# Shaping a minibinder against a bacteriocin immunity protein

Our target is a bacteriocin immunity protein from Leuconostoc lactis. The site we are looking at is mostly helical, with some loop, and mixes nonpolar side chains with polar and charged ones.

Here is the target: MAKTKKDLLTVLAQLSLNPAEQVVVDRAIERLKTTHDNETVVLGSLESGFRRLALEQKLSEQGLAFFTELQKPDFARDNGIMWSMWLSNIH

And here is our starting design, a minibinder of 91 residues: SEELEEILEFAVELVEIGERASPRSARRIVEILTLSFDKVYRQFRPLRGLGRRVLRAIAAARRAGASRRALRRVRRALERYLRAFRRRVHN

The predicted pose of the binder on its target:
Amino acid sequence: MAKTKKDLLTVLAQLSLNPAEQVVVDRAIERLKTTHDNETVVLGSLESGFRRLALEQKLSEQGLAFFTELQKPDFARDNGIMWSMWLSNIH
Amino acid sequence: SEELEEILEFAVELVEIGERASPRSARRIVEILTLSFDKVYRQFRPLRGLGRRVLRAIAAARRAGASRRALRRVRRALERYLRAFRRRVHN
Repeated sequence: MAKTKKDLLTVLAQLSLNPAEQVVVDRAIERLKTTHDNETVVLGSLESGFRRLALEQKLSEQGLAFFTELQKPDFARDNGIMWSMWLSNIH
Repeated sequence: SEELEEILEFAVELVEIGERASPRSARRIVEILTLSFDKVYRQFRPLRGLGRRVLRAIAAARRAGASRRALRRVRRALERYLRAFRRRVHN
């Protein structure tokens, strides 16, 4: 749980985002740092925020790639594999 | 459920944006639609036939480079699915 939360913070910190995307991600980072709640709730709010950005046509290429990963069912639980794939896709 | 209906409504709105979007944006939209509807299809078993038709329309749109005509077919399939979905969850 703490290990998974730290891995998610690392991924979020490595994104190159536009200002609209950064607002959504910064709120998620704040929640991860200031609460002991589960990553599933924070990931759900990220997914909802990025859906809104998609409808507003505000997704960058990295934002789209991240939103794509967020929608996969095991993103948080399979962080080792998903994290490697995610970093490989954005670098 | 409410989450799945929200995703379907999102998908319909998103494909309508794609029909009017640049080719690059339309292709991004098809990527999002693929994953968004896959979540609905896996979680809502009663509409397999209509669900497979949506999956095939999305795949065809991906192969067609997200052309306006292909996206129009996706929208029609999604709208048909959403109507049937609403009938089953609200009756």

Everything we say about binding, structures and outcomes alike, is computed rather than measured. At each step we make one or more substitutions in the binder and compare the variant with the working design, the best one so far.

## Step 1: S36Y

Given S36Y, the model expects diminished binding. Serine, on the binder's second helix, hydrogen-bonds to the target's Q71. With tyrosine there is no reliable placement of the binder, perhaps because the ring needs too much room.

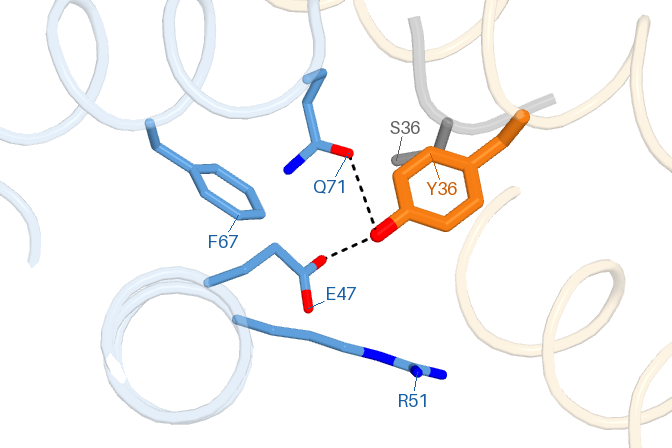
S36Y beside target E47, R51, F67 and Q71, with the old side chain gray, the new one orange and target residues blue. Only one of the repeated predictions is pictured each time, with dashes for its possible hydrogen bonds; only those that persist from model to model count as bonds in the text.

## Step 2: L14Q

Our model suggests that L14Q greatly hinders recognition of the target. This first-helix leucine rests against the target's L55. Glutamine leaves the docking uncertain, probably because a polar amide is a poor partner for leucine.

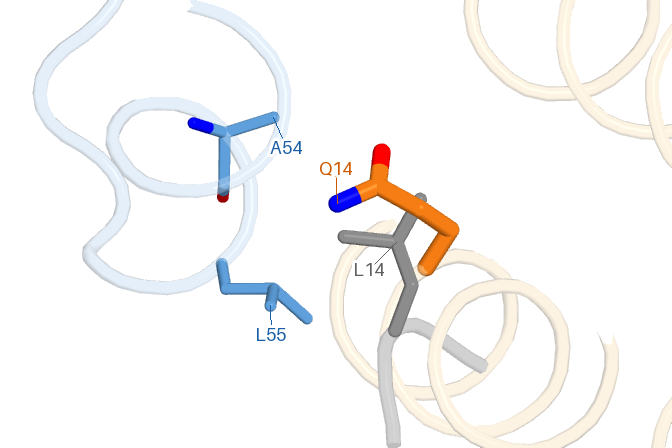
L14Q beside target A54 and L55.

## Step 3: F10E

Predicted affinity for the F10E variant goes down sharply. From the first helix, phenylalanine lies against the target's R51, A54, L55 and F67. Glutamate gives no dependable complex. It could in principle pair with that arginine, but likely cannot replace a broad nonpolar ring.

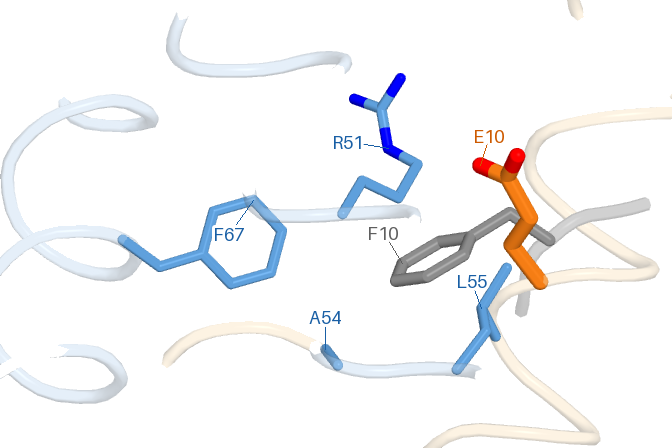
F10E with target R51, A54, L55 and F67.

## Step 4: E31L

With E31L, the model expects improved binding. Glutamate on the second helix has no lasting contact with the target, whereas leucine settles against the target's T68, plausibly burying more nonpolar surface. We carry E31L forward.

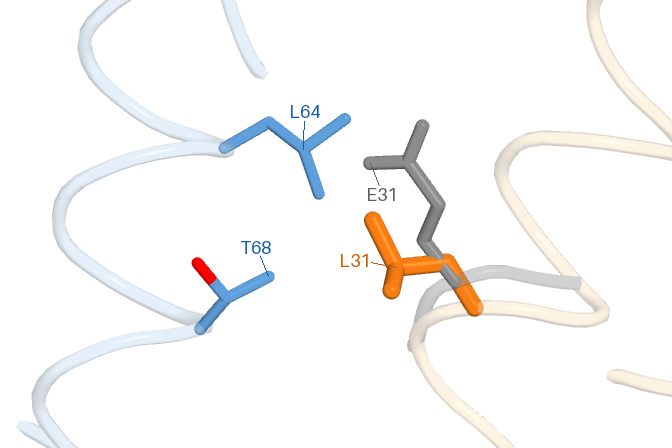
E31L near target L64 and T68.

## Step 5: F10D, L31H and R42G

Our model suggests that F10D, L31H and R42G together severely hinder recognition. We give up the binder's F10 ring, the leucine against target T68 and a faint touch on target P73, and the arrangement becomes uncertain. Step 3 makes F10D a suspect, but we cannot separate the effects.

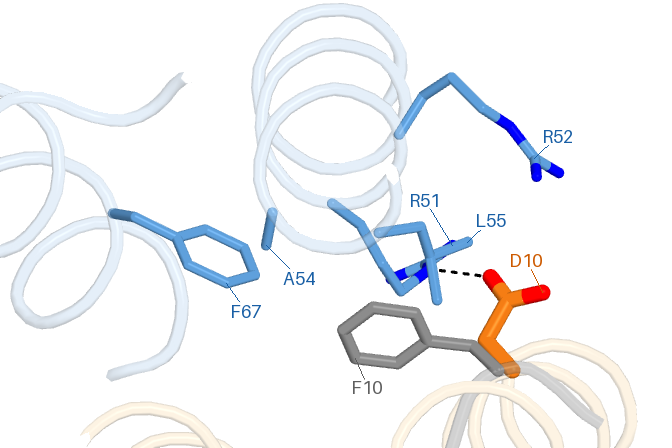
F10D with target R51, R52, A54, L55 and F67.

## Step 6: K39M

Predicted affinity for K39M falls steeply. This second-helix lysine forms a salt bridge with the target's E47. Methionine is also long but uncharged, and yields no convincing complex, so the charge pair seems important.

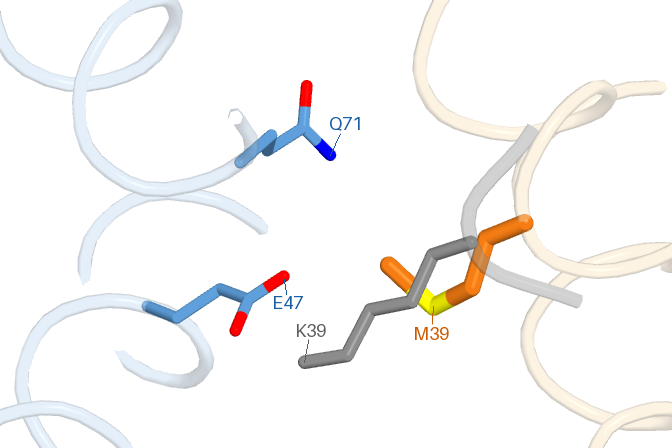
K39M near target E47 and Q71.

## Step 7: S36A

Given S36A, we expect much weaker binding. In the working design, serine hydrogen-bonds to the target's Q71 through both side-chain and backbone interactions. Alanine is hardly bulky, yet the docking becomes unreliable, which points to the missing hydroxyl.

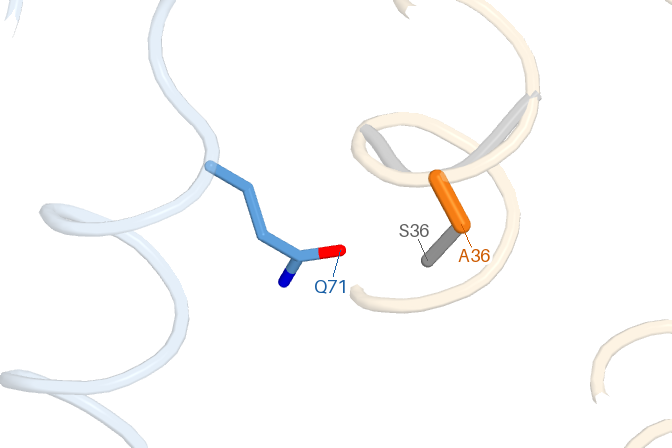
S36A beside target Q71.

## Step 8: L35K

The model suggests that L35K strongly impairs recognition. Leucine on the second helix leans on the target's T68 and Q71. With lysine the binder has no clear placement, possibly because a charge is costly to bury here.

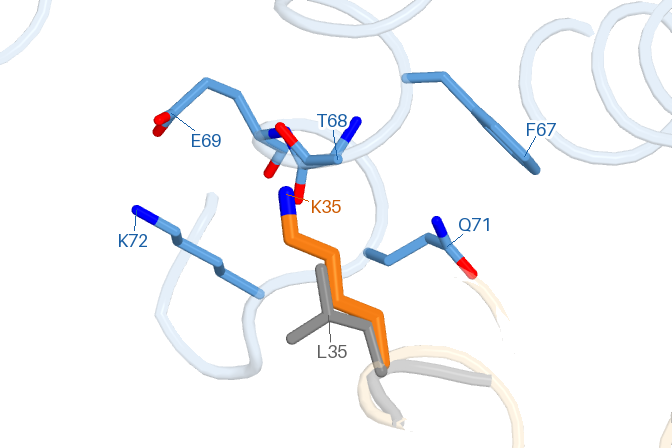
L35K with target F67, T68, E69, Q71 and K72.

## Step 9: L31E, S36T and A66G

Predicted affinity for the variant with L31E, S36T and A66G goes down. Glutamate still meets target T68, and threonine keeps a hydrogen bond to target Q71, though the backbone bond disappears. Binder position 66, in a loop, makes no stable contact either way.

The binder also shifts: its E6 loses a hydrogen bond to target S48, and its E3 moves away from the like-charged target E47. Undoing step 4 may contribute to the decline, but no substitution is isolated here.

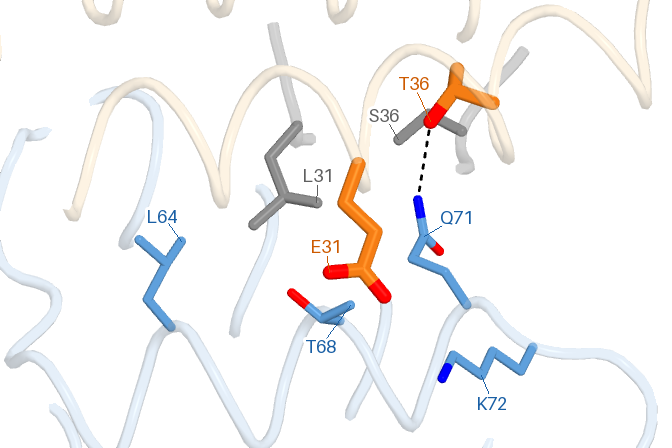
L31E and S36T with target L64, T68, Q71 and K72.

## Step 10: E6V, I32L and L35A

Given E6V, I32L and L35A, the model expects stronger binding. On the first helix, position 6 trades a hydrogen bond to target S48 and a salt bridge with target R51 for a glancing touch on that arginine. On the second, position 32 keeps target F67 but loses L64, and position 35 keeps target Q71 but loses T68.

These contacts do not explain the gain, and we cannot credit any one substitution. All three enter the working design.

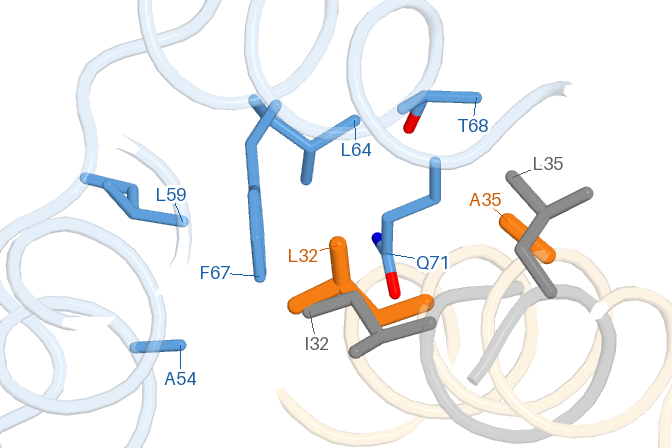
I32L and L35A with target A54, L59, L64, F67, T68 and Q71.

## Step 11: E13D, L14R and A21L

Our model suggests that E13D, L14R and A21L greatly hinder recognition. The binder's E13 and L14 both rest on target L55, while its loop residue A21 has no regular partner. The variant cannot be placed reliably. A charge at position 14 is a plausible cause, echoing step 2, though the others may contribute.

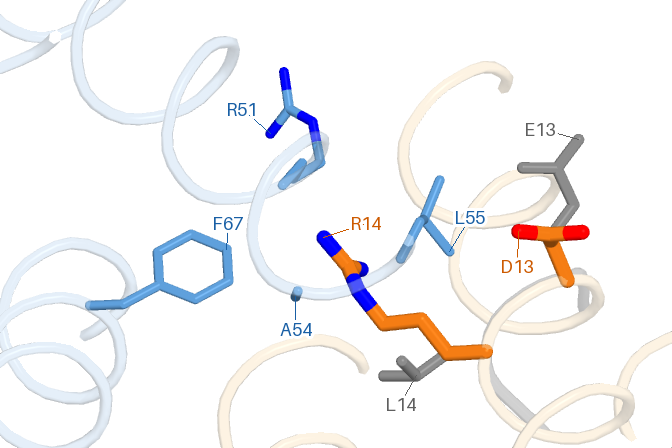
L14R and E13D with target R51, A54, L55 and F67.

## Step 12: A35P

Computed affinity for A35P drops a long way. Alanine sits against the target's Q71, and with proline the complex is poorly defined. Proline lacks the backbone amide hydrogen a helix relies on, so it may distort the second helix.

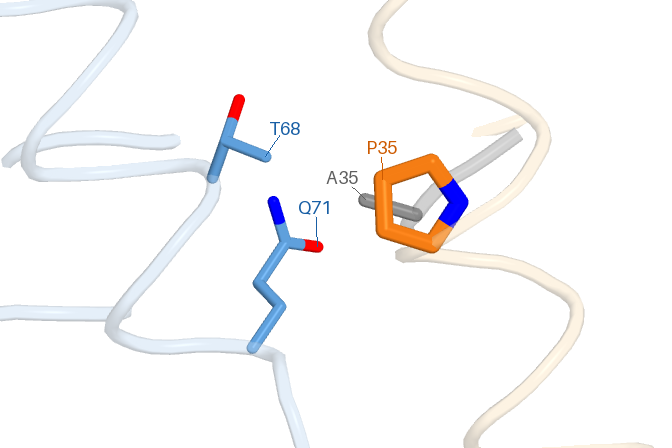
A35P beside target T68 and Q71.

## Step 13: F10Y

With F10Y, the model expects greatly diminished binding. We add only a hydroxyl to the ring that meets target R51, A54, L55 and F67, and the docking is no longer trustworthy. The spot may be too snug for it, or offer it no hydrogen-bond partner.

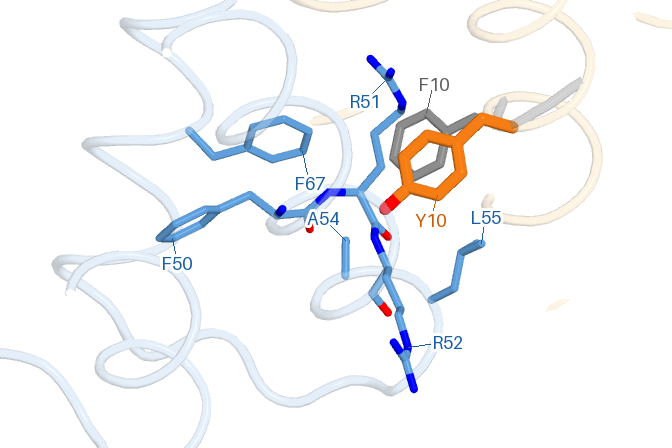
F10Y with target F50, R51, R52, A54, L55 and F67.

## Step 14: S25E

Our model suggests that S25E enhances recognition. Early in the second helix, serine and glutamate alike only graze the target's Q57, so the contacts offer no explanation. S25E joins the working design.

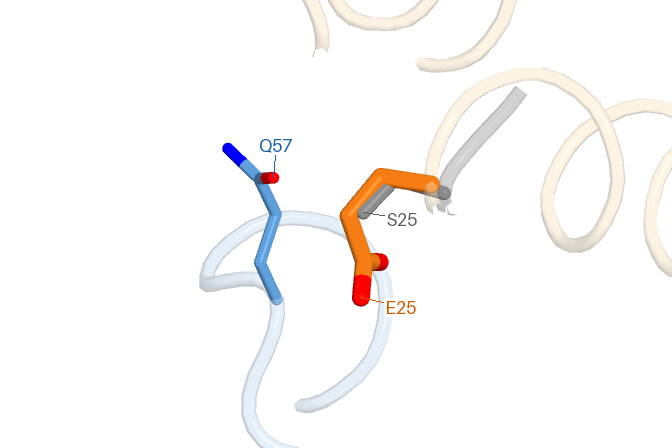
S25E near target Q57.

## Step 15: L32F

Predicted affinity for L32F goes down sharply. By now, this leucine nestles among the target's L59, L64 and F67. Phenylalanine is nonpolar too but gives no settled complex, suggesting that its larger, rigid ring does not fit.

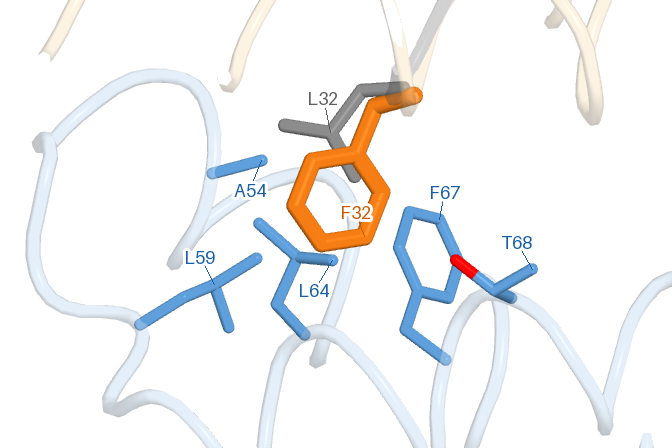
L32F with target A54, L59, L64, F67 and T68.

## Step 16: I7L, F10N and R42H

Given I7L, F10N and R42H, we expect far weaker binding. Beforehand, the binder's I7 brushes target R51, its F10 covers the patch around target L55, and its R42, on the second helix, hydrogen-bonds to the backbone of target Q71 and lies against P73. Afterward, the placement is unclear. Losing the ring could be enough, although this step cannot prove it.

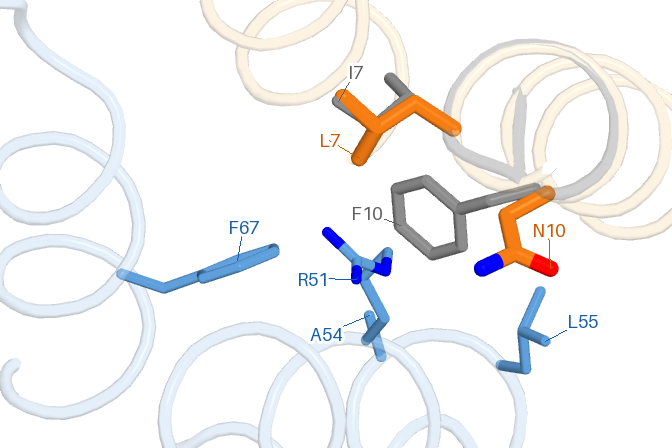
F10N and I7L with target R51, A54, L55 and F67.

## Step 17: R28Y

The model suggests that R28Y badly impairs recognition. This second-helix arginine hydrogen-bonds to the backbone of target L59 and lies along target L64. Tyrosine leaves the docking in doubt, perhaps because it lacks arginine's flexible reach to that backbone.

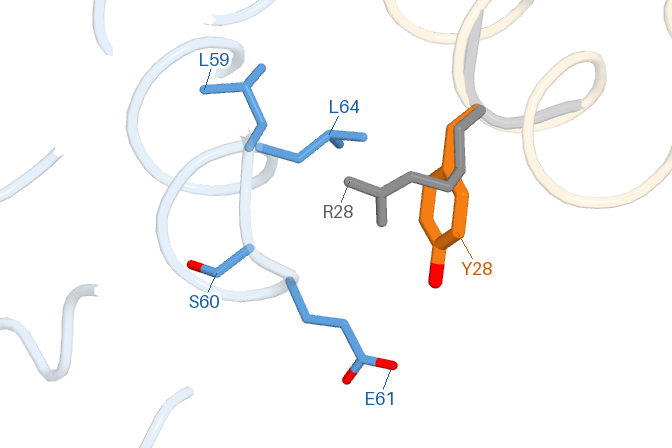
R28Y with target L59, S60, E61 and L64.

## Step 18: A21K, L32F and R42M

Predicted affinity with A21K, L32F and R42M falls steeply. The old alanine skims target Q57, the leucine fits among target L59, L64 and F67, and the arginine holds target Q71 and P73. No dependable complex emerges. L32F alone already carries a large penalty, so we learn little about the other two.

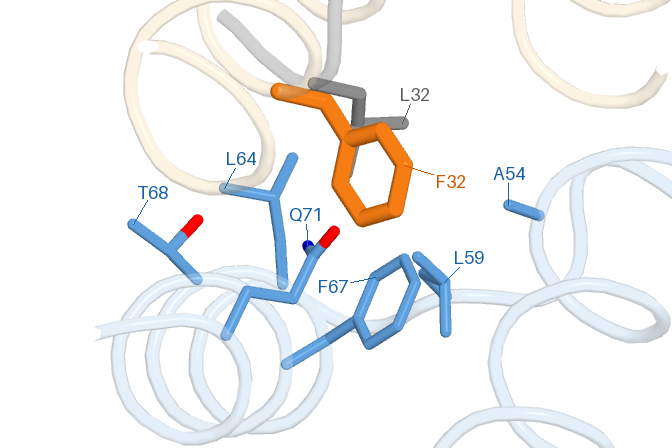
L32F with target A54, L59, L64, F67, T68 and Q71.

## Step 19: A21E

Given A21E, the model expects essentially unaltered binding. Where the loop alanine only skims the target's Q57, glutamate rests against it and forms a hydrogen bond. That bond may simply replace one with water. We keep the working design, with alanine.

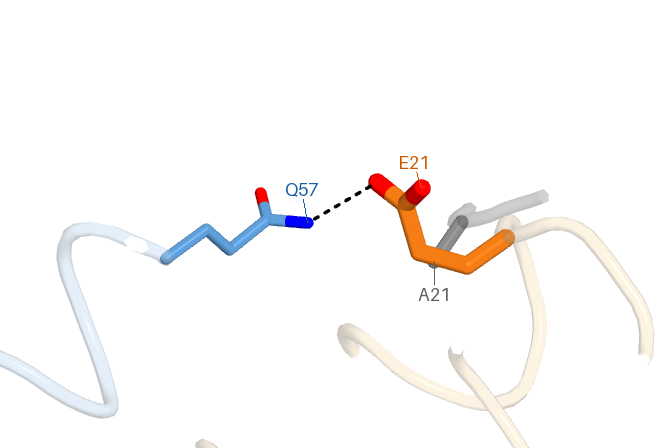
A21E beside target Q57.

## The resulting design: E6V, S25E, E31L, I32L and L35A

The best of the series is the variant from step 14, which includes the substitutions from steps 4 and 10. Its predicted binding is far better than the start's, and its interface is modelled with confidence.

Here is its sequence: SEELEVILEFAVELVEIGERASPREARRIVLLLTASFDKVYRQFRPLRGLGRRVLRAIAAARRAGASRRALRRVRRALERYLRAFRRRVHN

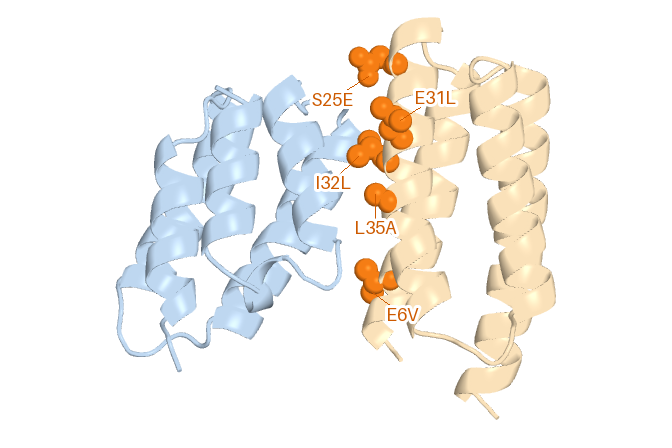
The whole final complex, with the target pale blue, the binder pale orange and side chains that differ from the start as orange spheres.

## What this target wants from a binder

On the binder's first helix, the predictions favor nonpolar side chains around the target's A54 and L55: phenylalanine at 10 and leucine at 14, with the binder's E13 and I17 alongside. Polar replacements at 10 and 14 fare poorly, even tyrosine for phenylalanine.

On the second helix, they favor leucine at 31 and, at 32, a leucine-sized side chain against target L59, L64 and F67. Polar anchors complete the interface: arginine at 28 for the backbone of target L59, serine at 36 for target Q71, and lysine at 39 for target E47. The binder's R42 reaches target Q71 and P73, though we never test it alone. Glutamate at 25 is favored for reasons the contacts leave open, and E6V, I32L and L35A are supported as a group.

Finally, the predictions favor keeping aromatic rings away from binder positions 28, 32 and 36, keeping lysine and proline out of 35, and preserving both the hydroxyl at 36 and the positive charge at 39.